# Which side chains suit a nanobody against an RTX toxin-activating acyltransferase?

The nanobody covers a mixed surface of helices, strands and loops on a bacterial RTX toxin-activating lysine-acyltransferase, where nonpolar side chains lie among charged groups and exposed backbone.

Target sequence: MNSRPPPADQQIGYFEALGMLTELALHSALHRNWFVADIGINLVPALRTGQCKIYFDEHRMPTSFATWALVHDDDHKALRNHGRTPPPDRWASGAHLWFIDVVAPFGNVREIVRDLQRRHFPHLPVAHAVRRNVDGSMRRIQTWHNAMARHDQADGGLRPPAGQQAGMPGRSGTLRRQDR

Starting nanobody sequence: QVQLQESGGGLVQAGGSLRLSCAASGRTVSDLPMGWYRQAPGKEREFVATIFLFDFTNYADSVKGRFTISRDNAKNTVYLQMNSLKPEDTAVYYCAAREVDYTTSRLPYLDMDYWGQGTQVTVSS

Predicted starting complex, target first:
């Protein structure tokens, strides 16, 4: 029986998280061929801004991770048109939600996207990702629509009080709970 | 538990400058994203600036080029240098901090865990 610390109920530091992401990337056909510099472009900004979630199995072993950026219009267009990952200082610049890497060698991409849209971004109606070939080139743009965001006001007849506001780009740290 | 205490607010003429300070206790300021938010009377609280781990920064469009966020790890303090102030910058300014937690997504993007009490900035025309 392999015994490991339970990372889900402990703080995971920046370098520990980087190690977990890197180990998981080794099991991905696309990511295993990264240069070290690609870690700096794609993982470091996500970790430094806290725009990363690591998933664990019932044995508390890392199975997958997702990274995302919330970008302004210019970087949104660069991602859409050219698959260009934002510069490190522009990963939290706007409201266009882009999953930058979803790496699930021992997990499930669909469940990760569902989790992120339902629990973390319920106020955002869409999320995007660049689907890439194994050589890293852009294959196509994938878009997920969050049905819960589109039907928020119709759900169950309960409405947030008139003073609650759904959060969109540039909003301050108003709690997400009833932001929508 | 992180505690944040703002200082440096006040009355300033349009075109002037002011530096806000946010002293933190309970955590080292280099270990978590910290930021400034502001709220004018009758308006929503709005994002001003954030400094992330390893000094990555982000600014609201309305303050780019005029405001600079920085931190001094020795004093465990984050600053907002505000230059070329306009009457529209009049607001209560709040310091805020966010935990980084890679195992939960309680903080999807701009949700902050800790808030200061605020400091008033008034820019007269």
């Amino acid at each position: 029986m392999n015994s490991r610390p339970p990372p889900a109920d402990q703080q995971i530091g920046y370098f520990e998280a980087l190690g977990m992401l890197t180990e998981l990337a080794l099991h991905s056909a696309l990511h295993r061929n990264w240069f070290v510099a690609d870690i700096g472009i794609n993982l470091v900004p996500a970790l430094r801004t806290g725009q990363c979630k690591i998933y664990f199995d019932e044995h508390r072993m890392p199975t997958s991770f997702a990274t995302w950026a919330l970008v302004h219009d210019d970087d949104h267009k660069a991602l859409r048109n050219h698959g260009r990952t934002p510069p490190p200082d522009r990963w939290a610049s706007g409201a266009h939600l882009w999953f930058i890497d979803v790496v699930a060698p021992f997990g499930n991409v669909r469940e990760i996207v569902r989790d992120l849209q339902r629990r973390h971004f319920p106020h955002l109606p869409v999320a995007h990702a660049v689907r890439r070939n194994v050589d890293g080139s852009m294959r196509r743009i994938q878009t997920w629509h969050n049905a819960m965001a589109r039907h928020d006001q119709a759900d169950g007849g309960l409405r947030p009080p008139a003073g609650q506001q759904a959060g969109m780009p540039g909003r301050s740290g108003t709690l997400r709970r009833q932001d929508r | 538990q992180v505690q944040l205490q703002e200082s440096g607010g006040g009355l300033v003429q349009a075109g002037g400058s002011l530096r806000l300070s946010c002293a933190a206790s309970g955590r080292t300021v280099s270990d978590l994203p910290m930021g400034w938010y502001r709220q004018a009377p009758g308006k929503e609280r709005e994002f001003v600036a954030t400094i992330f781990l390893f000094d990555f920064t982000n600014y609201a469009d309305s303050v780019k080029g005029r405001f600079t966020i920085s931190r001094d790890n020795a004093k465990n303090t984050v600053y907002l240098q505000m230059n070329s102030l306009k009457p529209e910058d009049t607001a209560v300014y709040y310091c805020a901090a966010r935990e980084v937690d890679y195992t939960t997504s309680r903080l999807p993007y701009l949700d902050m865990d800790y808030w200061g009490q605020g400091t008033q900035v008034t820019v007269s025309s």

All structures and effects on binding described here are computed rather than measured. Residues are numbered sequentially along each chain, with no antibody numbering scheme. Every replacement is in the nanobody, and each candidate is built from and compared with the current lead, initially the starting design.

## 1. F52H+Y109M

Phe52 in CDR2 rests against target Thr49 and Ala92, while Tyr109 in CDR3 has no consistent target contact. Is F52H+Y109M likely to strengthen binding?

Prediction: No, it is expected to weaken binding greatly. The candidate has no reliable modelled placement, so its contacts are unknown. A more polar histidine may suit the site of Phe52 poorly, but the two effects cannot be separated. The starting design stays.

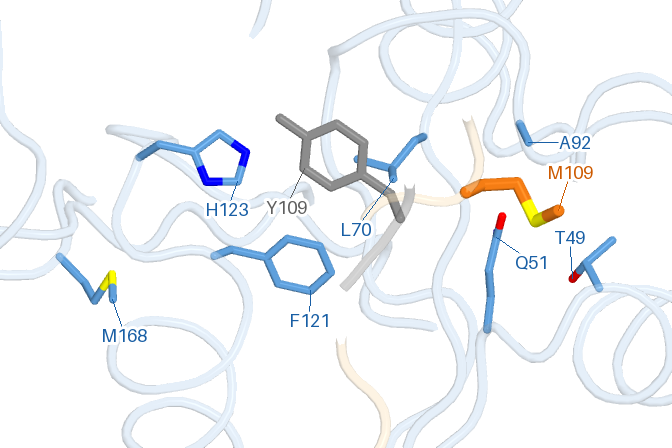
Y109M is shown with the old side chain in gray, the new one in orange and target residues, including Leu70, Ala92 and Phe121, in blue. Only one of the repeated predictions is pictured each time, with dashes for its possible hydrogen bonds; the text follows the consensus of the predictions, so the two can differ.

## 2. N58S+Y102F

Asn58 in CDR2 hydrogen-bonds to the backbone of target Ala92. Tyr102 in CDR3 nestles among target Ile12, Ala17, Leu47, Cys52 and Ile54, hydrogen-bonds to the Leu47 backbone and pairs its own backbone with that of Ile54. Would the N58S+Y102F variant lose its grip?

Prediction: Yes, its predicted grip loosens sharply, and the pair is dropped. No dependable complex emerges. Phenylalanine lacks the hydroxyl that presumably bonds to target Leu47, a plausible cause, though the serine could also contribute.

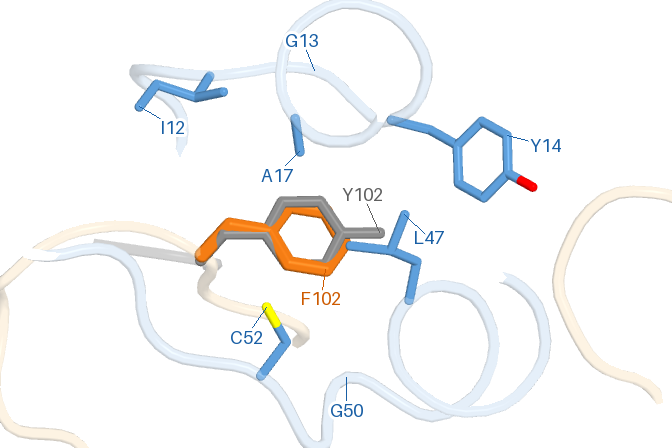
Y102F is shown with target residues including Ile12, Ala17, Leu47 and Cys52.

## 3. F52L

Here only Phe52, the CDR2 ring against target Thr49 and Ala92, changes. Should F52L go into the affinity-maturation round?

Prediction: No, it seems to undermine computed binding severely. The nanobody's position becomes uncertain. Since leucine is also nonpolar, the site probably needs the size or flat shape of phenylalanine as well as its hydrophobicity.

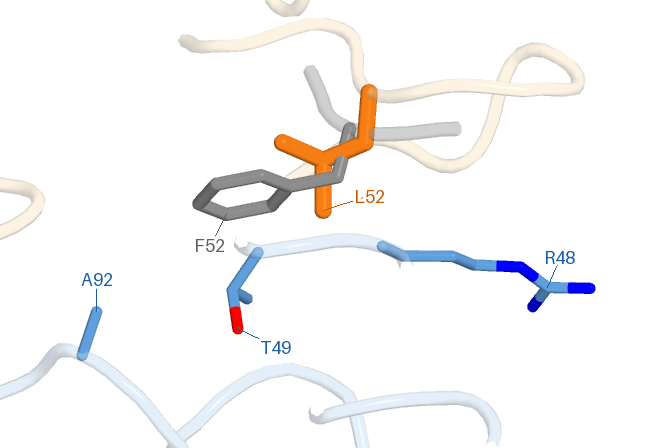
F52L is shown with target Arg48, Thr49 and Ala92.

## 4. Y102I

Tyr102 fills the nonpolar pocket around target Ile12, Leu47 and Ile54 and hydrogen-bonds to the backbone there. How would Y102I change the interaction?

Prediction: It would greatly weaken the modelled interaction, so tyrosine stays. No convincing bound arrangement is found. Short, branched isoleucine probably cannot fill the ring's space, and its side chain cannot form a hydrogen bond.

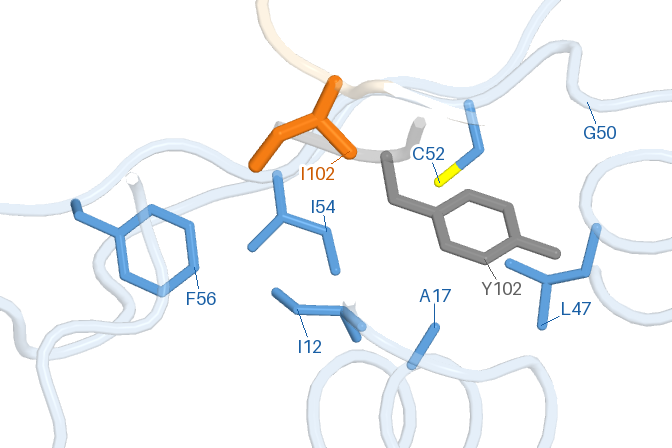
The Y102I variant is laid onto the earlier design's pose, with target residues including Ile12, Leu47 and Ile54.

## 5. T103S

Thr103 in CDR3 lies against target Ile12 and Phe56. Does T103S cost anything in binding?

Prediction: Yes, predicted binding falls, and threonine stays. The nanobody shifts, and Ser103 only grazes target Ile12, Lys53, Ile54 and Phe56. Serine keeps the hydroxyl but lacks the methyl group, which likely supplies the nonpolar contact in the current lead.

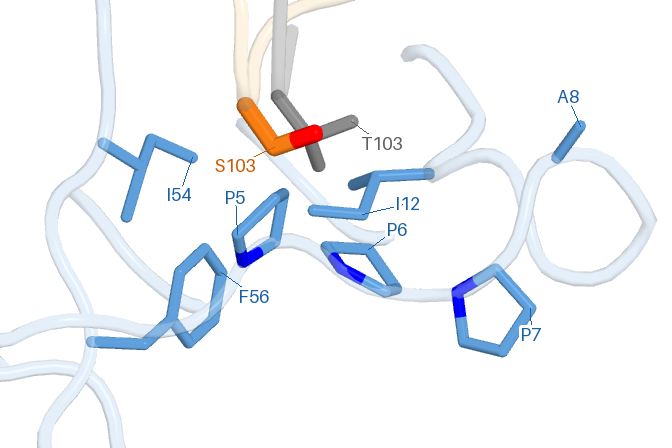
T103S is shown with target residues including Pro6, Ile12, Ile54 and Phe56.

## 6. T57R

Thr57 in CDR2 makes only a glancing contact with target Asp89. Is T57R likely to strengthen binding?

Prediction: No, it is expected to be neutral and is not kept. The pose moves, but Arg57 is likewise scarcely in contact with target Asp89. An opposite charge nearby apparently offers little unless the two groups actually pair.

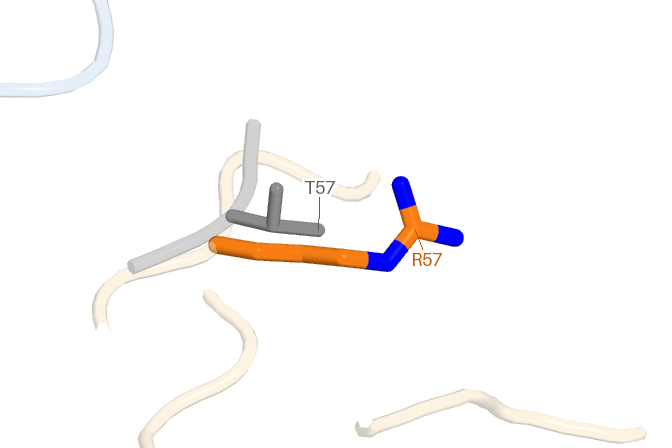
T57R is shown with no target residue close enough to be drawn.

## 7. F56L

The nanobody's Phe56, in CDR2, leans on target Pro45, Arg48 and Pro88. If the F56L variant were made, would it lose its grip?

Prediction: No, its grip is predicted to tighten, and it becomes the current lead. Leu56 settles against target Pro88 and Asp89. As the nanobody repositions, its Thr103 reaches target Pro6 and its Ser105 hydrogen-bonds to target Lys53. The smaller side chain may fit this target loop better and let CDR3 seat differently.

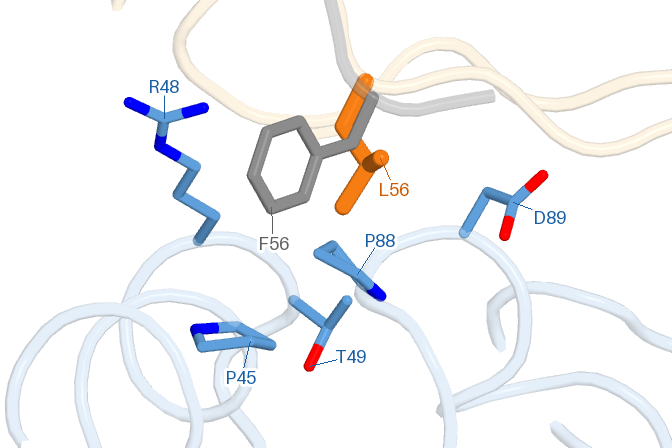
F56L is shown with target Pro45, Arg48, Thr49, Pro88 and Asp89.

## 8. S105K+R106Q

In CDR3, Ser105 hydrogen-bonds to target Lys53 and meets target Arg119 and His120, both of which the nanobody's Arg106 just brushes. Should S105K+R106Q go into affinity maturation?

Prediction: It is optional, as computed binding seems unaffected, and the current lead stays. In a shifted pose, Gln106 contacts target His120 and hydrogen-bonds to the backbone of target Gly50. Lys105 only skims His120, and the nanobody's Pro108 leaves target His120 and Phe121. Gains and losses may cancel.

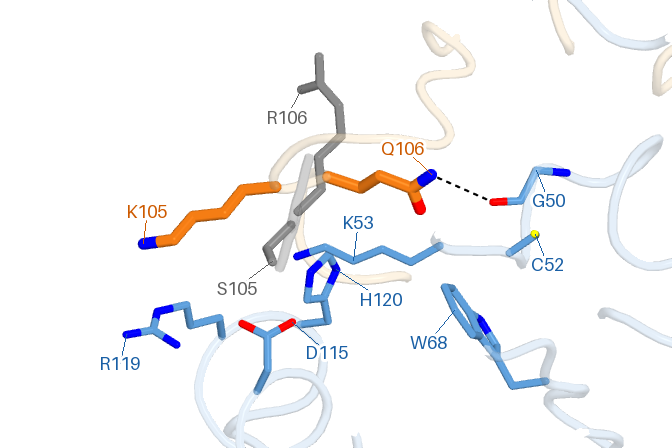
S105K+R106Q is shown with target residues including Gly50, Lys53, Arg119 and His120.

## 9. T104D

Thr104 in CDR3 lightly touches target Lys53 and His120. How would T104D change the interaction?

Prediction: Little change is expected, and it is not adopted. Asp104 finds no lasting partner despite the positive charges nearby. The nanobody moves, bringing Tyr109 onto target Leu70, while Thr103 loses target Pro6 and Ser105 loses target Lys53 and His120. Position 104 itself appears to contribute little.

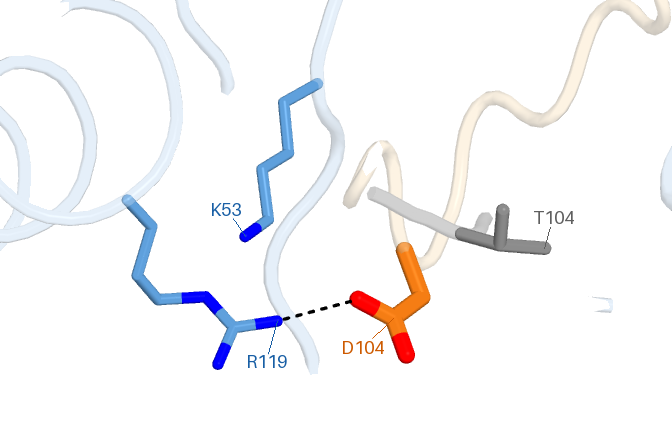
T104D is shown with target Lys53 and Arg119.

## 10. L53W

Leu53 in CDR2 sits against target Arg48, and their backbones share a hydrogen bond. Does L53W cost any binding?

Prediction: Yes, the predicted loss is large, so leucine stays. The candidate cannot be placed reliably on the target. With the backbones so close, bulky tryptophan may be unable to fit without pushing them apart.

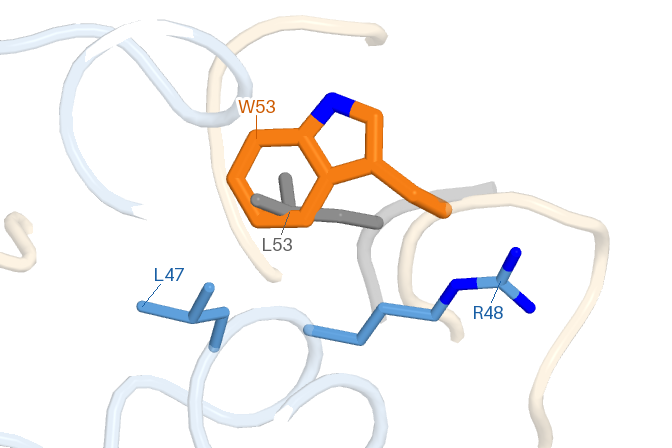
The L53W variant is laid onto the earlier design's pose beside target Leu47 and Arg48.

## 11. S105A

Ser105 hydrogen-bonds to target Lys53 and lies against target Arg119 and His120. Is S105A likely to strengthen binding?

Prediction: Yes, stronger binding is expected, and this becomes the current lead. Ala105 tucks against target Trp68 and His120, and its backbone hydrogen-bonds to His120. CDR3 resettles: Leu107 gains target Phe121, Pro108 trades target His120 and Phe121 for Leu70 and Ala92, and Thr103 leaves target Ile12. A small nonpolar group probably suits this aromatic patch well enough to outweigh serine's lost bond.

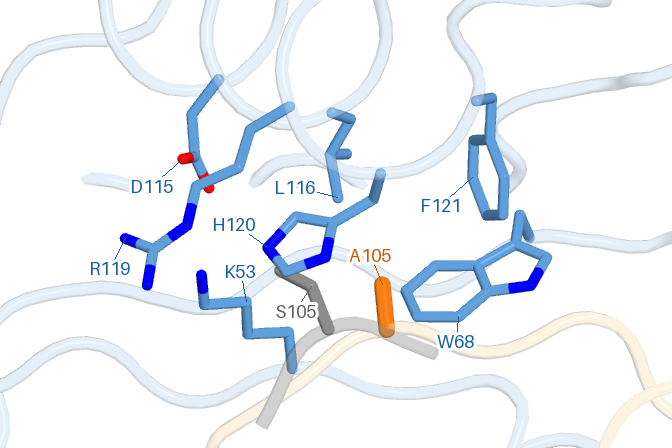
S105A is shown with target residues including Lys53, Trp68, His120 and Phe121.

## 12. A105Q+Y109M

Ala105 adjoins target Trp68 and His120, while Tyr109 now rests on target Ala92 and hydrogen-bonds to its backbone. Would the A105Q+Y109M variant lose its grip?

Prediction: Yes, its modelled grip loosens, and neither replacement is kept. Gln105 hydrogen-bonds to target Arg119, and Met109 moves onto target Trp68 and Phe121. In the altered pose, Val100 gains target Gly50, but Leu107 loses target Phe121 and Pro108 loses target Leu70 and Ala92. Disturbed CDR3 packing is a likely cause, and either replacement could be responsible.

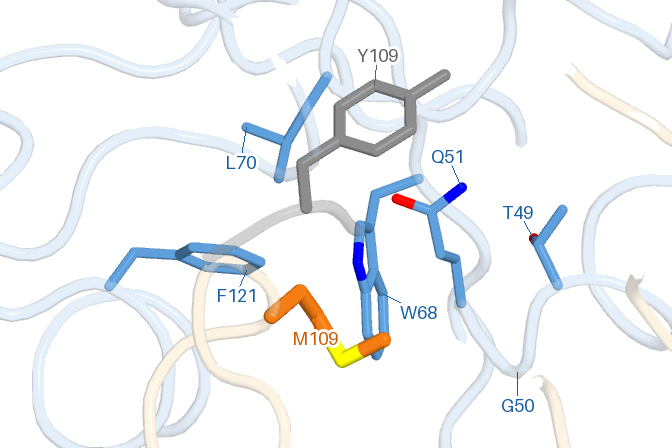
Y109M is shown with the old binder laid onto the new pose, near target residues including Trp68, Leu70 and Phe121.

## 13. L107Y

Leu107 in CDR3 contacts target Leu70 and Phe121. Does L107Y belong in the affinity-maturation round?

Prediction: It is optional, since predicted binding seems unchanged, and leucine stays. Tyr107 keeps both partners and adds target Leu124, while a shift takes the nanobody's Leu110 off target Thr174. This nonpolar patch appears to accept either side chain without rewarding the larger one.

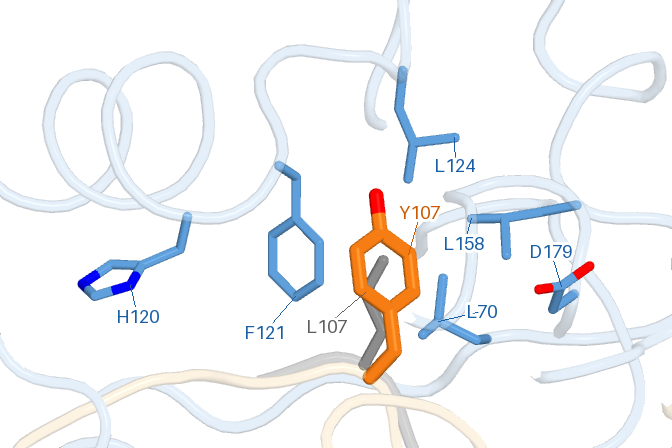
L107Y is shown with target residues including Leu70, Phe121 and Leu124.

## 14. N58S

Asn58 in CDR2 still hydrogen-bonds to the backbone of target Ala92. How would N58S alone change the interaction?

Prediction: It would strengthen the computed interaction, making this the current lead. The pose adjusts, Ser58 only brushes target Asp89 and Ala92, and the nanobody's Leu110 loses target Thr174. These contacts do not explain the gain. The result points toward Y102F as the harmful replacement in candidate 2, although the surrounding sequence has since changed.

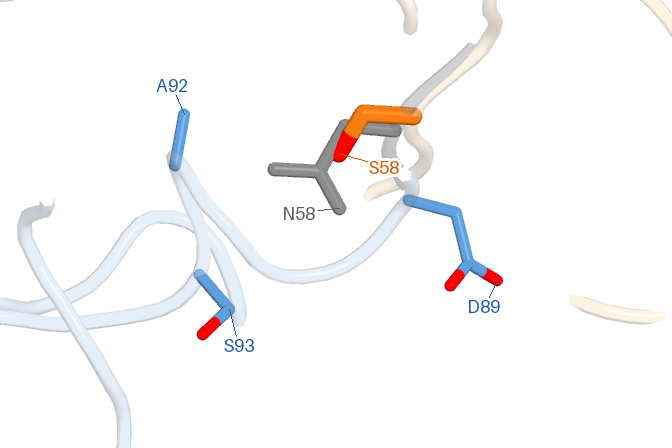
N58S is shown with target Asp89, Ala92 and Ser93.

## 15. P33I+L110S

Pro33 in CDR1 has no stable target contact, and Leu110 in CDR3 skims target Leu158, Gln164 and Gln165. Does P33I+L110S cost anything in binding?

Prediction: No, it gains predicted binding, and both replacements enter the current lead. Ile33 reaches target Thr49, while Ser110 has no regular partner. With the accompanying shift, Leu107 loses target Leu70 and Pro108 loses target Gln51. The new isoleucine contact may help, as may removing a little-used hydrophobic side chain, but neither is tested alone.

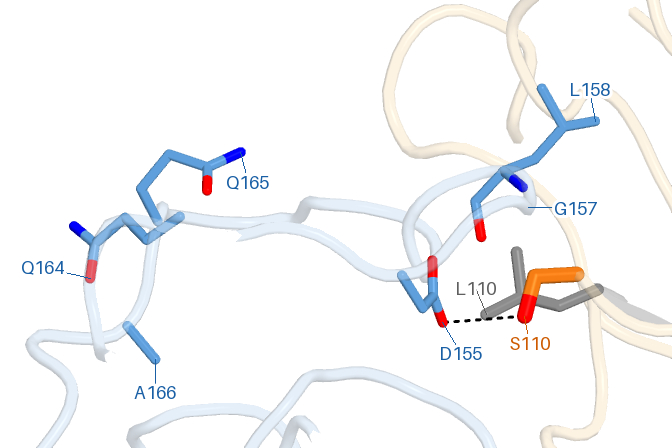
L110S is shown with target residues including Leu158, Gln164 and Gln165.

## 16. Y109F

Tyr109 lies against target Ala92 and Pro161 and hydrogen-bonds to the Ala92 backbone. Is Y109F likely to strengthen binding?

Prediction: No, the expected effect is neutral, and tyrosine stays. Phe109 keeps the contact with target Ala92 but loses the hydrogen bond and the Pro161 contact. The hydroxyl therefore seems to add little here, perhaps because water can satisfy the same groups.

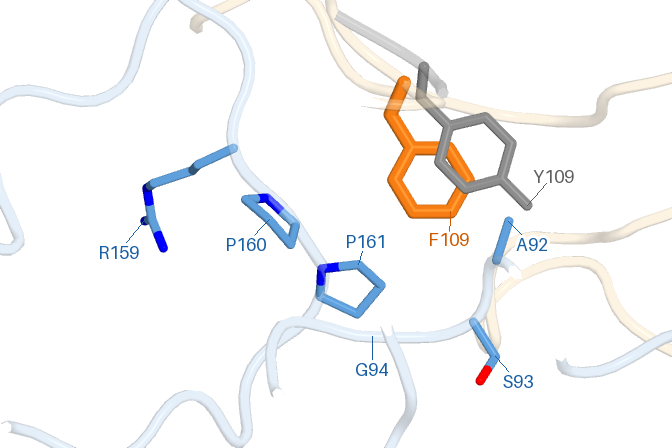
Y109F is shown with target residues including Ala92, Ser93 and Pro161.

## 17. Y59I+A105H

Tyr59 in CDR2 makes no persistent target contact. Ala105 fits against target Trp68, His120 and Phe121, with its backbone hydrogen-bonded to His120. If the Y59I+A105H variant were made, would it lose its grip?

Prediction: Yes, its grip is predicted to loosen, and the current lead stays. His105 meets target Arg119 instead, and Ile59 remains unengaged. As the pose changes, Thr103 gains target Ile12 and Phe56, Pro108 trades target Leu70 and Ala92 for Pro122, and Leu107 loses target Phe121. The resemblance to candidate 12 suggests that larger polar residues fit alanine's site poorly, though Y59I may contribute.

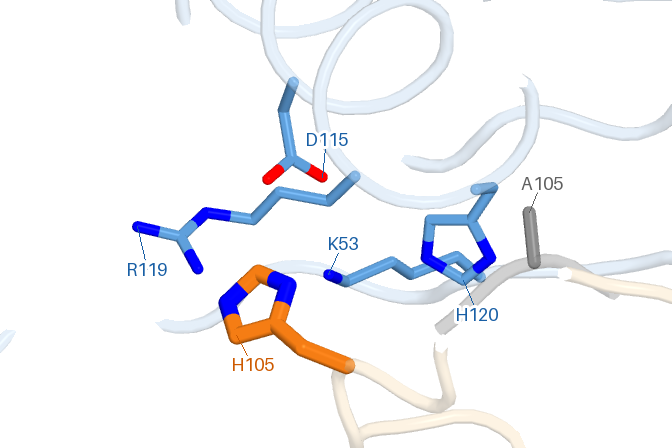
A105H is shown with the old binder laid onto the new pose, near target Lys53, Asp115, Arg119 and His120.

## What does this target want from a binder?

The best design overall is candidate 15, which carries P33I+F56L+N58S+S105A+L110S. It ranks far above the start in predicted binding, and its interface is modelled with confidence.

Final sequence: QVQLQESGGGLVQAGGSLRLSCAASGRTVSDLIMGWYRQAPGKEREFVATIFLFDLTSYADSVKGRFTISRDNAKNTVYLQMNSLKPEDTAVYYCAAREVDYTTARLPYSDMDYWGQGTQVTVSS

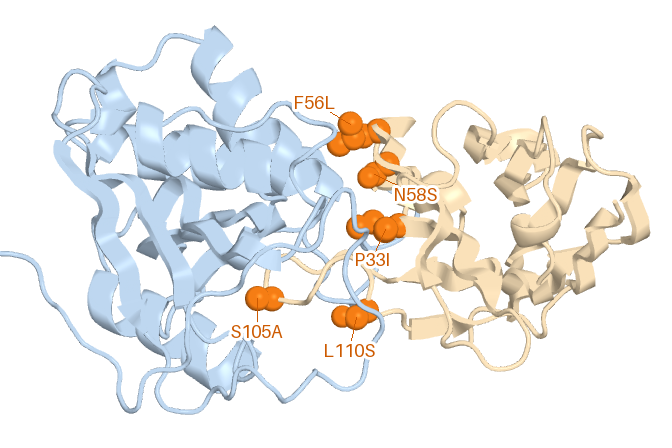
The whole final complex is shown with the target in pale blue, the binder in pale orange and the side chains that differ from the start as orange spheres.

The predictions favor a binder anchored around target Leu47, Arg48 and Thr49. The nanobody's Tyr102 supplies a ring for the neighboring nonpolar pocket and hydrogen bonds to the target backbone. In CDR2, the favored side chains are an aromatic phenylalanine at 52, moderately sized leucines at 53 and 56, and a small serine at 58. The nanobody's Ile33, Phe54 and Arg98 also contact this region, though their individual contributions are untested.

At the patch formed by target Trp68, His120 and Phe121, the predictions favor small, nonpolar alanine at binder position 105, with Leu107 and Pro108 packed nearby. Position 107 tolerates leucine or tyrosine, and 109 tolerates tyrosine or phenylalanine.

They argue against trading the rings at 52 or 102 for branched aliphatic side chains, putting tryptophan at 53 or, at least in the starting design, trimming Thr103 to serine. Removing the Tyr102 hydroxyl and replacing Ala105 with glutamine or histidine also look unfavorable, on evidence from paired replacements only. Adding a charge at 57 or 104 brings no predicted gain, even with an opposite charge nearby on the target.